# Reading a TonB-domain interface, one design at a time

The target is a TonB C-terminal domain-containing protein from the bacterium Flammeovirga, and the sequence shown may be one domain of it. Domains of this family are best known for helping pass energy to transporters in the bacterial outer membrane.

Target sequence: MRNLFCIIFILLSFDIHAQEANCISKLDSLTGFQIYEQCDVIASPKSGFNKFYKEIANTVKFSSNIKNFSIDPKIFISLIINEDGSVSSIRVLHGKMNMIANKDDFLDLLNNTLWNPAQCFGKPVKSLKIFPIIVCLK

The site combines three surfaces. One is helical, with Phe49, Asn50, Tyr53, Lys54 and Ala57. Another is made of strands, with Glu37, Gln38, Phe76, His94 and the run from Lys129 to Ile133. Loops supply the rest, including Ile42, Phe62, Asp72, Lys74 and Cys136. It is a greasy surface with charges around it.

The binder is a 75-residue minibinder whose helices 2 and 3 do most of the touching.

Starting sequence: MFKKEFKELMKKFVEKIKKEGDSKKARMIQAGGLAYDILEQYRQKNNLKNKDKEELFAFVDFMKNFFKKELEKEQ

Structure prediction before any mutation:
């Protein structure tokens, strides 16, 4: 019985490792952590994506001089979702944070959002979340 | 990929967001984030390569034009 249980556990472990083919991580030089950019299970806000983006949309105020930055401003935000579902390392991937006039309110919103973490190999992992903020001035 | 199925899903998001969003700005930001996440989930599920900066910007431009057109139909 003990040997059969060990064999079953080994076979289950192989099945879990077979799912590893879709997990891709990169060393983040600023934090020193391996950050997953492709995962078996993606991270999701505990409140849901619809409410997450609704809260962002209701918080963000664009700078009145945003067109001085670019004729066609683009904003992409990146953040790290930790294994415990907390947010860290909020960065501007494209654009400038000063395009958001109330950047402190926006950063507070993101920092206080809780997530179901991403998973790879059945375990929670640090993952990269990227999303756009569509600049609409009217 | 951008074809019929994506457009139908995007129309469902526009209708849902109209019920919840207050302004065109809020609707555009909310819809843009949701649509981007659906495309990223599709890309990852199908093992497609990550998009470069040019493709990300083309997505934003597509979304702005799509939602502008859909919101104008409400007048």
């Amino acid at each position: 019985m003990r040997n059969l249980f060990c064999i079953i556990f080994i076979l289950l472990s192989f099945d879990i490792h077979a799912q590893e083919a879709n997990c891709i991580s990169k060393l983040d030089s600023l934090t020193g952590f391996q950050i997953y950019e492709q995962c078996d299970v993606i991270a999701s806000p505990k409140s849901g994506f619809n409410k997450f983006y609704k809260e962002i949309a209701n918080t963000v105020k664009f700078s009145s001089n945003i067109k001085n930055f670019s004729i066609d401003p683009k904003i992409f935000i990146s953040l790290i979702i930790n294994e415990d579902g907390s947010v860290s390392s909020i960065r501007v991937l494209h654009g400038k944070m000063n395009m958001i006039a109330n950047k402190d309110d926006f950063l507070d919103l993101l920092n206080n959002t809780l997530w179901n973490p991403a998973q790879c190999f059945g375990k929670p992992v640090k993952s990269l979340k990227i999303f756009p903020i569509i600049v609409c001035l009217k | 990929m951008f074809k019929k199925e994506f457009k139908e899903l995007m129309k469902k998001f526009v209708e849902k967001i109209k019920k919840e969003g207050d302004s065109k700005k809020a609707r555009m930001i909310q819809a843009g984030g949701l649509a981007y996440d659906i495309l990223e989930q599709y890309r990852q599920k199908n093992n497609l390569k990550n998009k470069d900066k040019e493709e990300l910007f083309a997505f934003v431009d597509f979304m702005k034009n799509f939602f502008k057109k859909e919101l104008e139909k409400e007048q």

Nothing here was measured in a lab: the structures are predicted, and each effect is called from a structure prediction model's interface score. Every design below changes the parent sequence, meaning the best one so far.

## 1. K24Y, M28I, L56V

There is reason to expect that K24Y, M28I and L56V together make binding to the target weaker. The parent sequence stays as it was. On helix 2, Lys24 only grazes the target's Cys136 and Lys138, while Tyr24 rests on both. Met28 touches Cys136, but Ile28 moves to Ile134. On helix 3, Val56 still meets Phe76, as Leu56 did. The whole binder shifts, and Lys53 loses His94 while Val60 loses Phe76. Those losses may outweigh the tyrosine's new contacts, though the three mutations can't be separated.

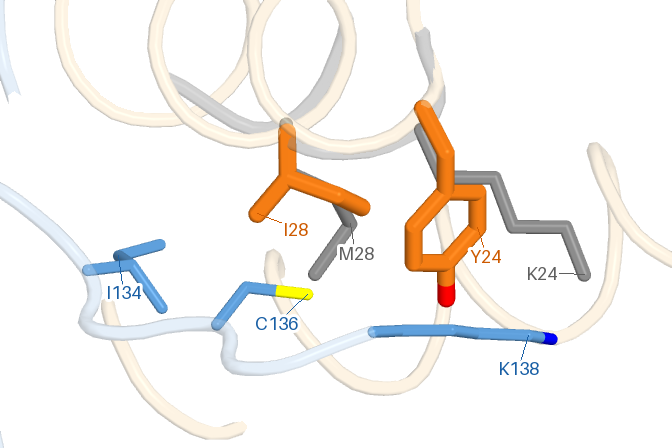
The K24Y and M28I mutations near the target's Ile134, Cys136 and Lys138, with the old side chains in gray, the new ones in orange and the target's residues in blue. Throughout, dashed lines are the polar contacts of just the one model drawn; the text goes by what most predictions agree on, which may be fewer bonds.

## 2. K25Y, Q44S, V60A, M63G

Next to the parent sequence, the variant with K25Y, Q44S, V60A and M63G is predicted to bind the target far worse, so it is dropped. In the parent, Lys25 hydrogen-bonds to the backbone of Val60 and lies against Phe62. Gln44 hydrogen-bonds to the backbone of Glu37 and touches Gln38, Val60 covers Lys74 and Phe76, and Met63 sits close to Ile134. The model finds no reliable placement for the variant, so its contacts can't be read. Glycine tends to loosen helices, so M63G may contribute, but nothing here isolates it.

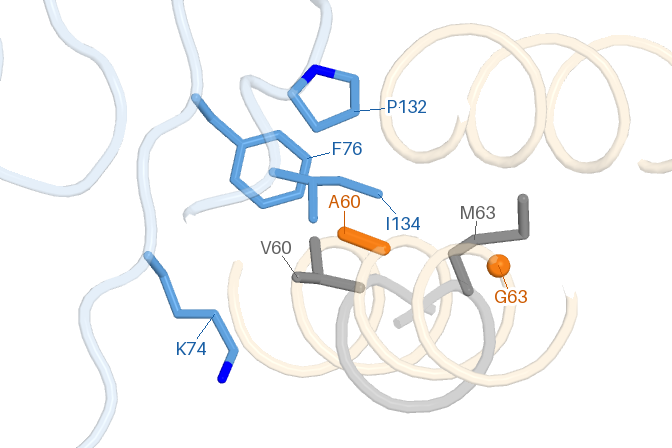
The V60A and M63G mutations, laid onto the earlier design's pose, near the target's Lys74, Phe76, Pro132 and Ile134.

## 3. D37S

If we introduce D37S, what we will see, according to the model, is looser binding. The parent sequence keeps its aspartate. Asp37, on helix 2, forms a salt bridge with the target's Lys129 and a hydrogen bond with Tyr53, and it touches Phe49. Ser37 still reaches all three, but with Lys129 it has only a hydrogen bond. The likely reason is charge: serine has none to offer the lysine.

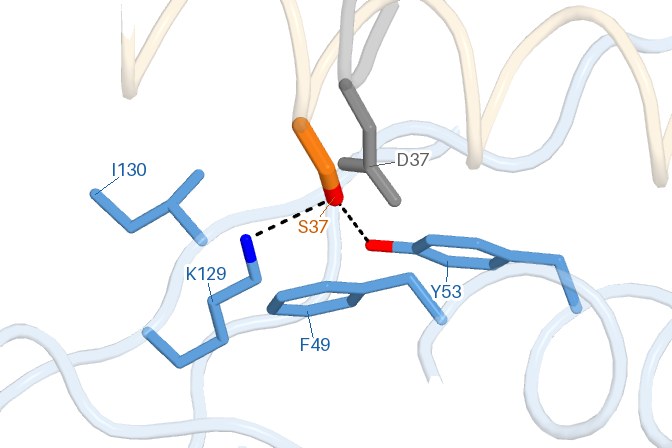
The D37S mutation near the target's Phe49, Tyr53, Lys129 and Ile130.

## 4. N47K, K49P, F57M

Under N47K, K49P and F57M, binding to the target is predicted to be better, and all three enter the parent sequence. In the loop before helix 3, Asn47 hydrogen-bonds to the target's Gln38, whereas Lys47 lies against Asn22. Position 49 has no lasting contact either way. On helix 3, Met57 covers the same Lys74, Phe76 and His94 that Phe57 did. Methionine is greasy and flexible, which may suit this mixed patch, but the gain belongs to the group.

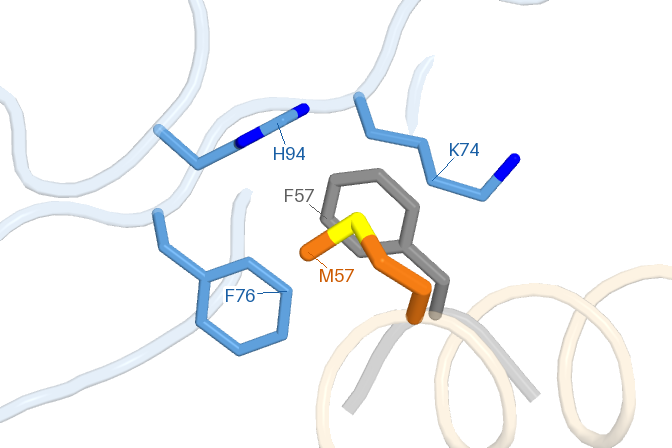
The F57M mutation near the target's Lys74, Phe76 and His94.

## 5. G32T

There is reason to expect that G32T makes binding to the target weaker, and the parent sequence is unchanged. Gly32, on helix 2, passes close to the target's Pro132 and Ile134 with little real contact. Thr32 does press on Ile134, yet Lys64 loses its hydrogen bond to the backbone of Pro73. A plausible reading is that the added bulk crowds a close approach.

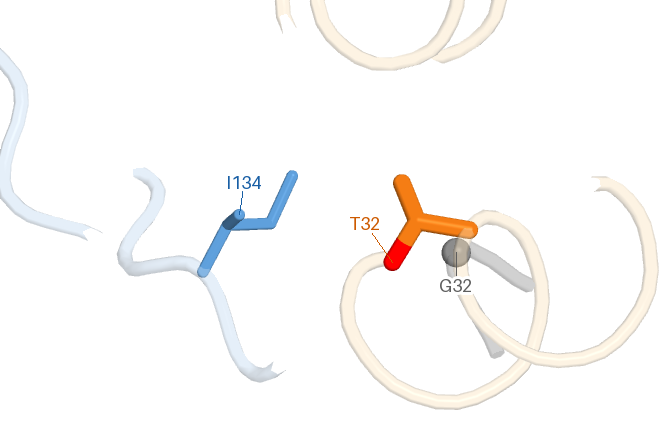
The G32T mutation near the target's Ile134.

## 6. Q30H, N50A, F62Y

Next to the parent sequence, the variant with Q30H, N50A and F62Y is predicted to bind the target about equally well, and it is not carried forward. On helix 2, His30 keeps Gln30's hydrogen bond to the target's Asn50 and its contacts with Tyr53 and Lys54, and adds a hydrogen bond to the backbone of Asn50. The binder's own Asn50, in the loop, hydrogen-bonds to the target's Glu37, and Ala50 cannot. Position 62 stays clear of the target. The gain at 30 may offset the loss at 50.

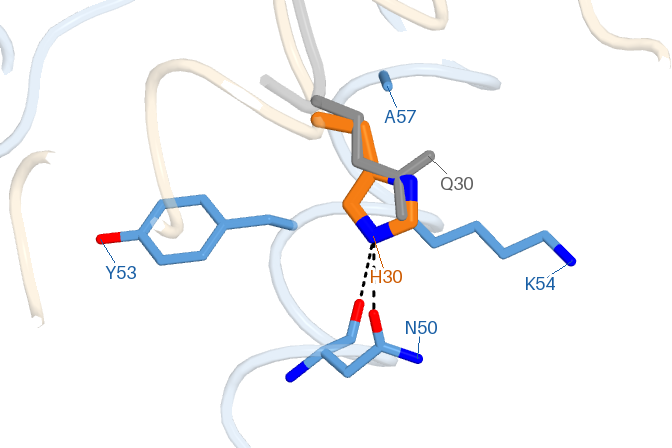
The Q30H mutation near the target's Asn50, Tyr53, Lys54 and Ala57.

## 7. Q44N, L56P, M57G

If we introduce Q44N, L56P and M57G, what we will see, by prediction, is much looser binding. The parent sequence stands. Asn44 keeps the hydrogen bond to the backbone of Cys39 and the contact with Ile42, but its shorter side chain no longer reaches Gln38. Pro56 still touches Phe76 and adds His94. Gly57 gives up Lys74, Phe76 and His94 entirely. Proline and glycine both disfavor helices, so a disturbed helix 3 is a fair suspect.

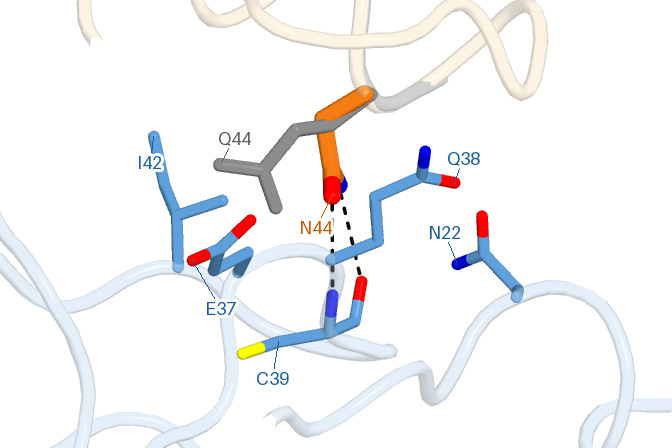
The Q44N mutation near the target's Asn22, Glu37, Gln38, Cys39 and Ile42.

## 8. F59W

Under F59W, binding to the target is predicted to be worse, so Phe59 remains in the parent sequence. This helix 3 residue lightly touches the target's Pro132, and Trp59 loses even that. Lys64 also drops its hydrogen bond to the backbone of Pro73. Tryptophan is larger than phenylalanine and may simply not fit here.

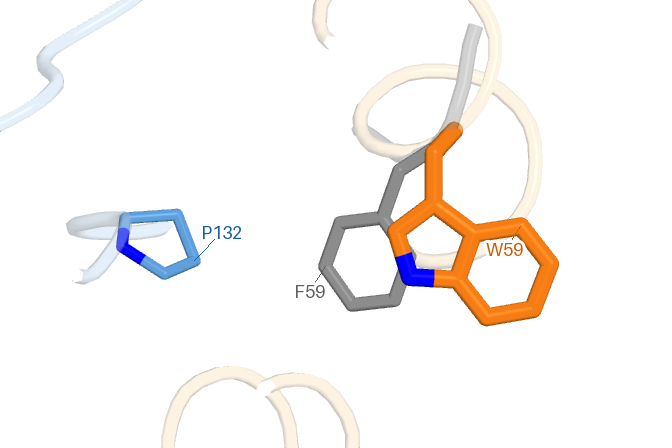
The F59W mutation near the target's Pro132.

## 9. Q30R, Y36P, Q44M, K64R

There is reason to expect that Q30R, Y36P, Q44M and K64R together make binding to the target much weaker. None is kept. Arg30 holds on to Tyr53 but loses Asn50 and Lys54. Tyr36 spans Phe76, Ile130, Phe131 and Pro132, and Pro36 keeps only Pro132. Met44 gives up Gln38, Ile42 and the hydrogen bond to Cys39. Arg64 retains its salt bridge with Asp72, though it now sits near the like-charged Lys74. The pose shifts too. Losing a broad aromatic side chain at 36 may matter, but four changes came together.

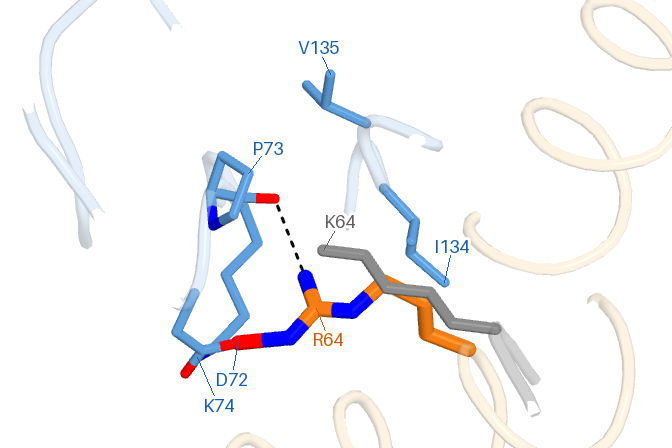
The K64R mutation near the target's Asp72, Pro73, Lys74, Ile134 and Val135.

## 10. K16E, Q30H, Q41E, V60A

Next to the parent sequence, the variant with K16E, Q30H, Q41E and V60A is predicted to bind the target better, and it becomes the new parent. Position 16, on helix 1, is away from the target. His30 again adds a hydrogen bond to the backbone of the target's Asn50 while keeping Gln30's contacts. Glu41 still touches Ile42, and Ala60 still touches Lys74, Phe76 and Ile134. Ile29 gains Val60 and Val135. The extra hydrogen bond may help, but no single mutation can claim the gain.

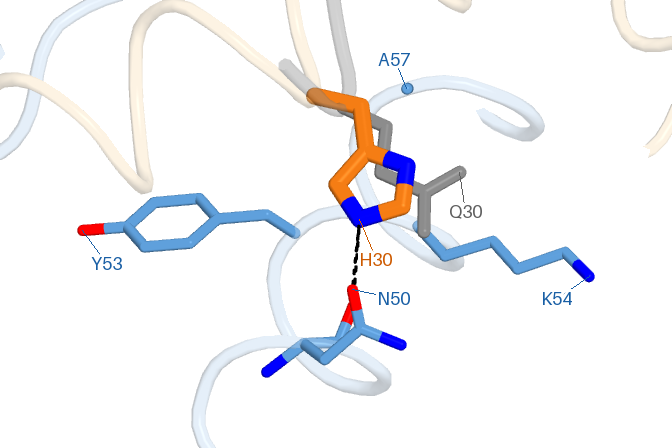
The Q30H mutation near the target's Asn50, Tyr53, Lys54 and Ala57.

## 11. G33P

If we introduce G33P, what we will see in the model is looser binding, so the parent sequence keeps its glycine. Gly33, on helix 2, lies close to the target's Tyr53 and Pro132. Pro33 touches both more fully and adds Phe131. Elsewhere, Tyr36 loses Phe131 and Leu56 loses His94. Proline fits poorly inside a helix, which may cost more than its contacts return.

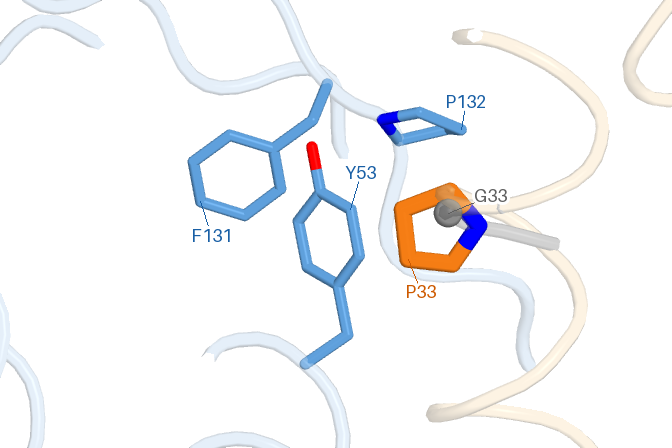
The G33P mutation near the target's Tyr53, Phe131 and Pro132.

## 12. K25I, Y36E, E41L, L48K

Under K25I, Y36E, E41L and L48K, binding to the target is predicted to be far worse, and the parent sequence is unchanged. The parent's Lys25 hydrogen-bonds to the backbone of Val60, Tyr36 covers Phe76, Ile130, Phe131 and Pro132, Glu41 touches Ile42, and the backbone of Leu48 hydrogen-bonds to Gln38. The variant has no trustworthy pose to compare. Glu36 would put a charge against a greasy patch, a possible cause among four.

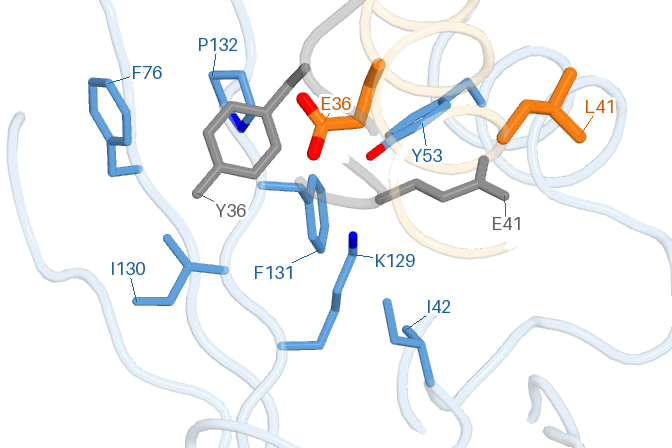
The Y36E and E41L mutations near the target's Ile42, Tyr53, Phe76, Lys129, Ile130, Phe131 and Pro132.

## 13. F67L

There is reason to expect that F67L makes binding to the target stronger, and Leu67 joins the parent sequence. Phe67, late in helix 3, only skims the target's Ile134 and Cys136, and Leu67 has no lasting contact. Met57 regains Lys74, but Met28 and Ile29 both lose Val135. The contacts don't explain this gain.

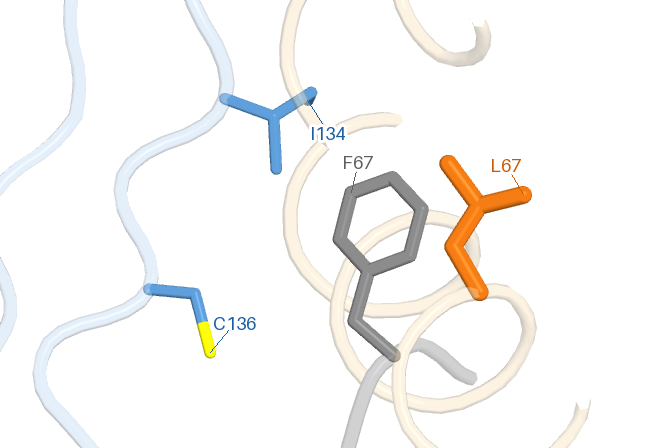
The F67L mutation near the target's Ile134 and Cys136.

## 14. G33P

Next to the parent sequence, which now carries Leu67, the G33P variant is predicted to bind the target far worse. Gly33 stays. Pro33 touches Tyr53 and Phe131, while nearby parts of helix 2 let go: Lys25 loses its hydrogen bond to the backbone of Ala57, Ala26 loses Ala57, and Ile29 loses Val60. That would fit a helix disturbed by proline.

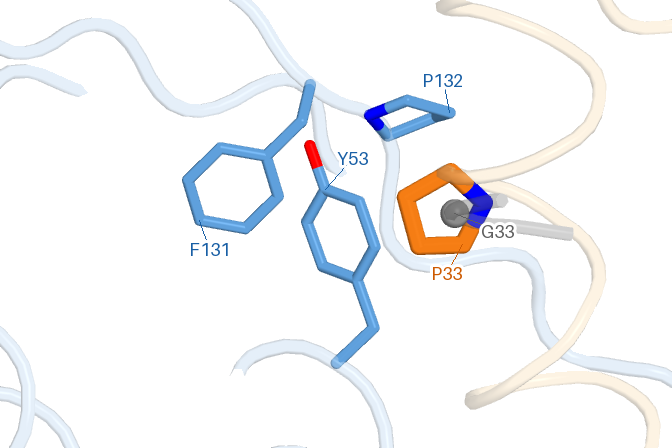
The G33P mutation, in the later parent sequence, near the target's Tyr53, Phe131 and Pro132.

## 15. I29T, K53R, L56Y, K64E

If we introduce I29T, K53R, L56Y and K64E, what we will see, the model suggests, is far looser binding, and the parent sequence is kept. Ile29 fills a pocket of Ile56, Ala57, Val60, Phe62 and Ile133. Thr29 keeps only Ala57 and gains a hydrogen bond to the backbone of Ile134. Arg53 loses a faint contact with His94, and Tyr56 still meets Phe76. Glu64 pairs with Lys74 but faces Asp72, where Lys64 had a salt bridge. Lost greasy contact and repelling charges are both plausible causes.

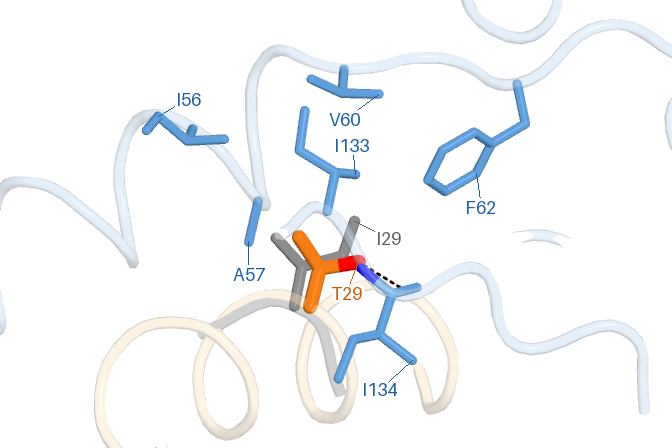
The I29T mutation near the target's Ile56, Ala57, Val60, Phe62, Ile133 and Ile134.

## 16. K47N

Under K47N, binding to the target is predicted to be essentially unaffected, so Lys47 stays in the parent sequence. Asn47 leaves the target's Asn22 and hydrogen-bonds to Gln38 instead. Lys53 gains His94, while Lys25 loses the backbone of Ala57. One modest polar contact seems to replace another.

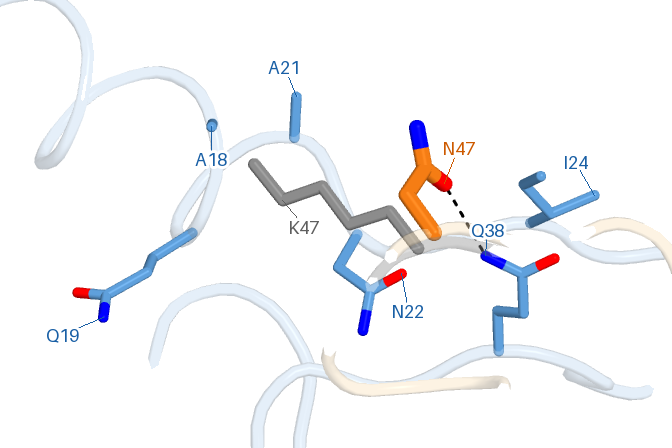
The K47N mutation near the target's Ala18, Gln19, Ala21, Asn22, Ile24 and Gln38.

## The final design

The best design is the parent sequence left standing after design 13. It carries K16E, Q30H, Q41E, N47K, K49P, F57M, V60A and F67L, and is predicted to bind far better than the starting sequence.

Final sequence: MFKKEFKELMKKFVEEIKKEGDSKKARMIHAGGLAYDILEEYRQKNKLPNKDKEELMAFADFMKNFLKKELEKEQ

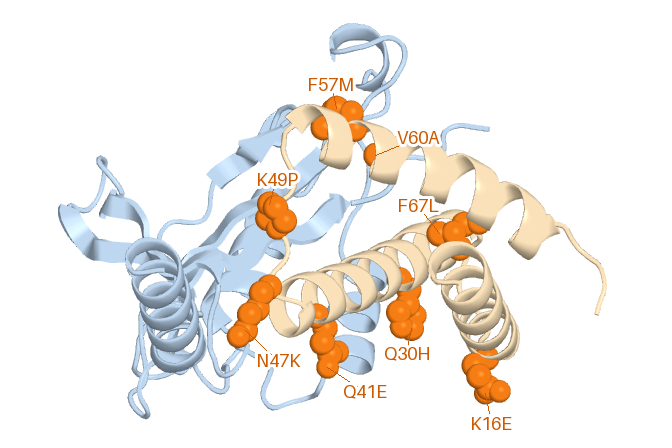
The whole final complex, with the target in pale blue, the binder in pale orange and the side chains that differ from the start as orange spheres.

## What this target wants from a binder

The predictions favor a helix 2 that is greasy at its center and polar at chosen points. Position 29 appears to want a branched, greasy side chain for the pocket around Ala57 and Phe62, and position 36 a broad aromatic one over Phe76 and Ile130 to Pro132. Replacements at both fared badly, but only in groups. Position 37 has firmer support: on its own, losing aspartate's charge beside Lys129 is predicted to hurt.

Small residues matter too. Gly32 and Gly33 lie close to the target, and single changes there are predicted to weaken binding, with proline at 33 failing in two parents. At position 30, histidine looks at least tolerable and may help beside the target's Asn50 and Lys54.

On helix 3, position 57 favors a sizeable greasy side chain over Lys74, Phe76 and His94, and methionine or phenylalanine can supply it. Phe59 is better left than enlarged to tryptophan. Alanine at 60 keeps its contacts and appears in a successful group as well as a failed one. Lysine at 64 suits Asp72, while glutamate there puts like charges together. Leucine at 67 is favored for reasons the contacts don't show.

The loop is more forgiving: lysine and asparagine at 47 come out about even. The main things to avoid are proline or glycine within the contacting helices where the parent has neither, and charge against the greasy strands.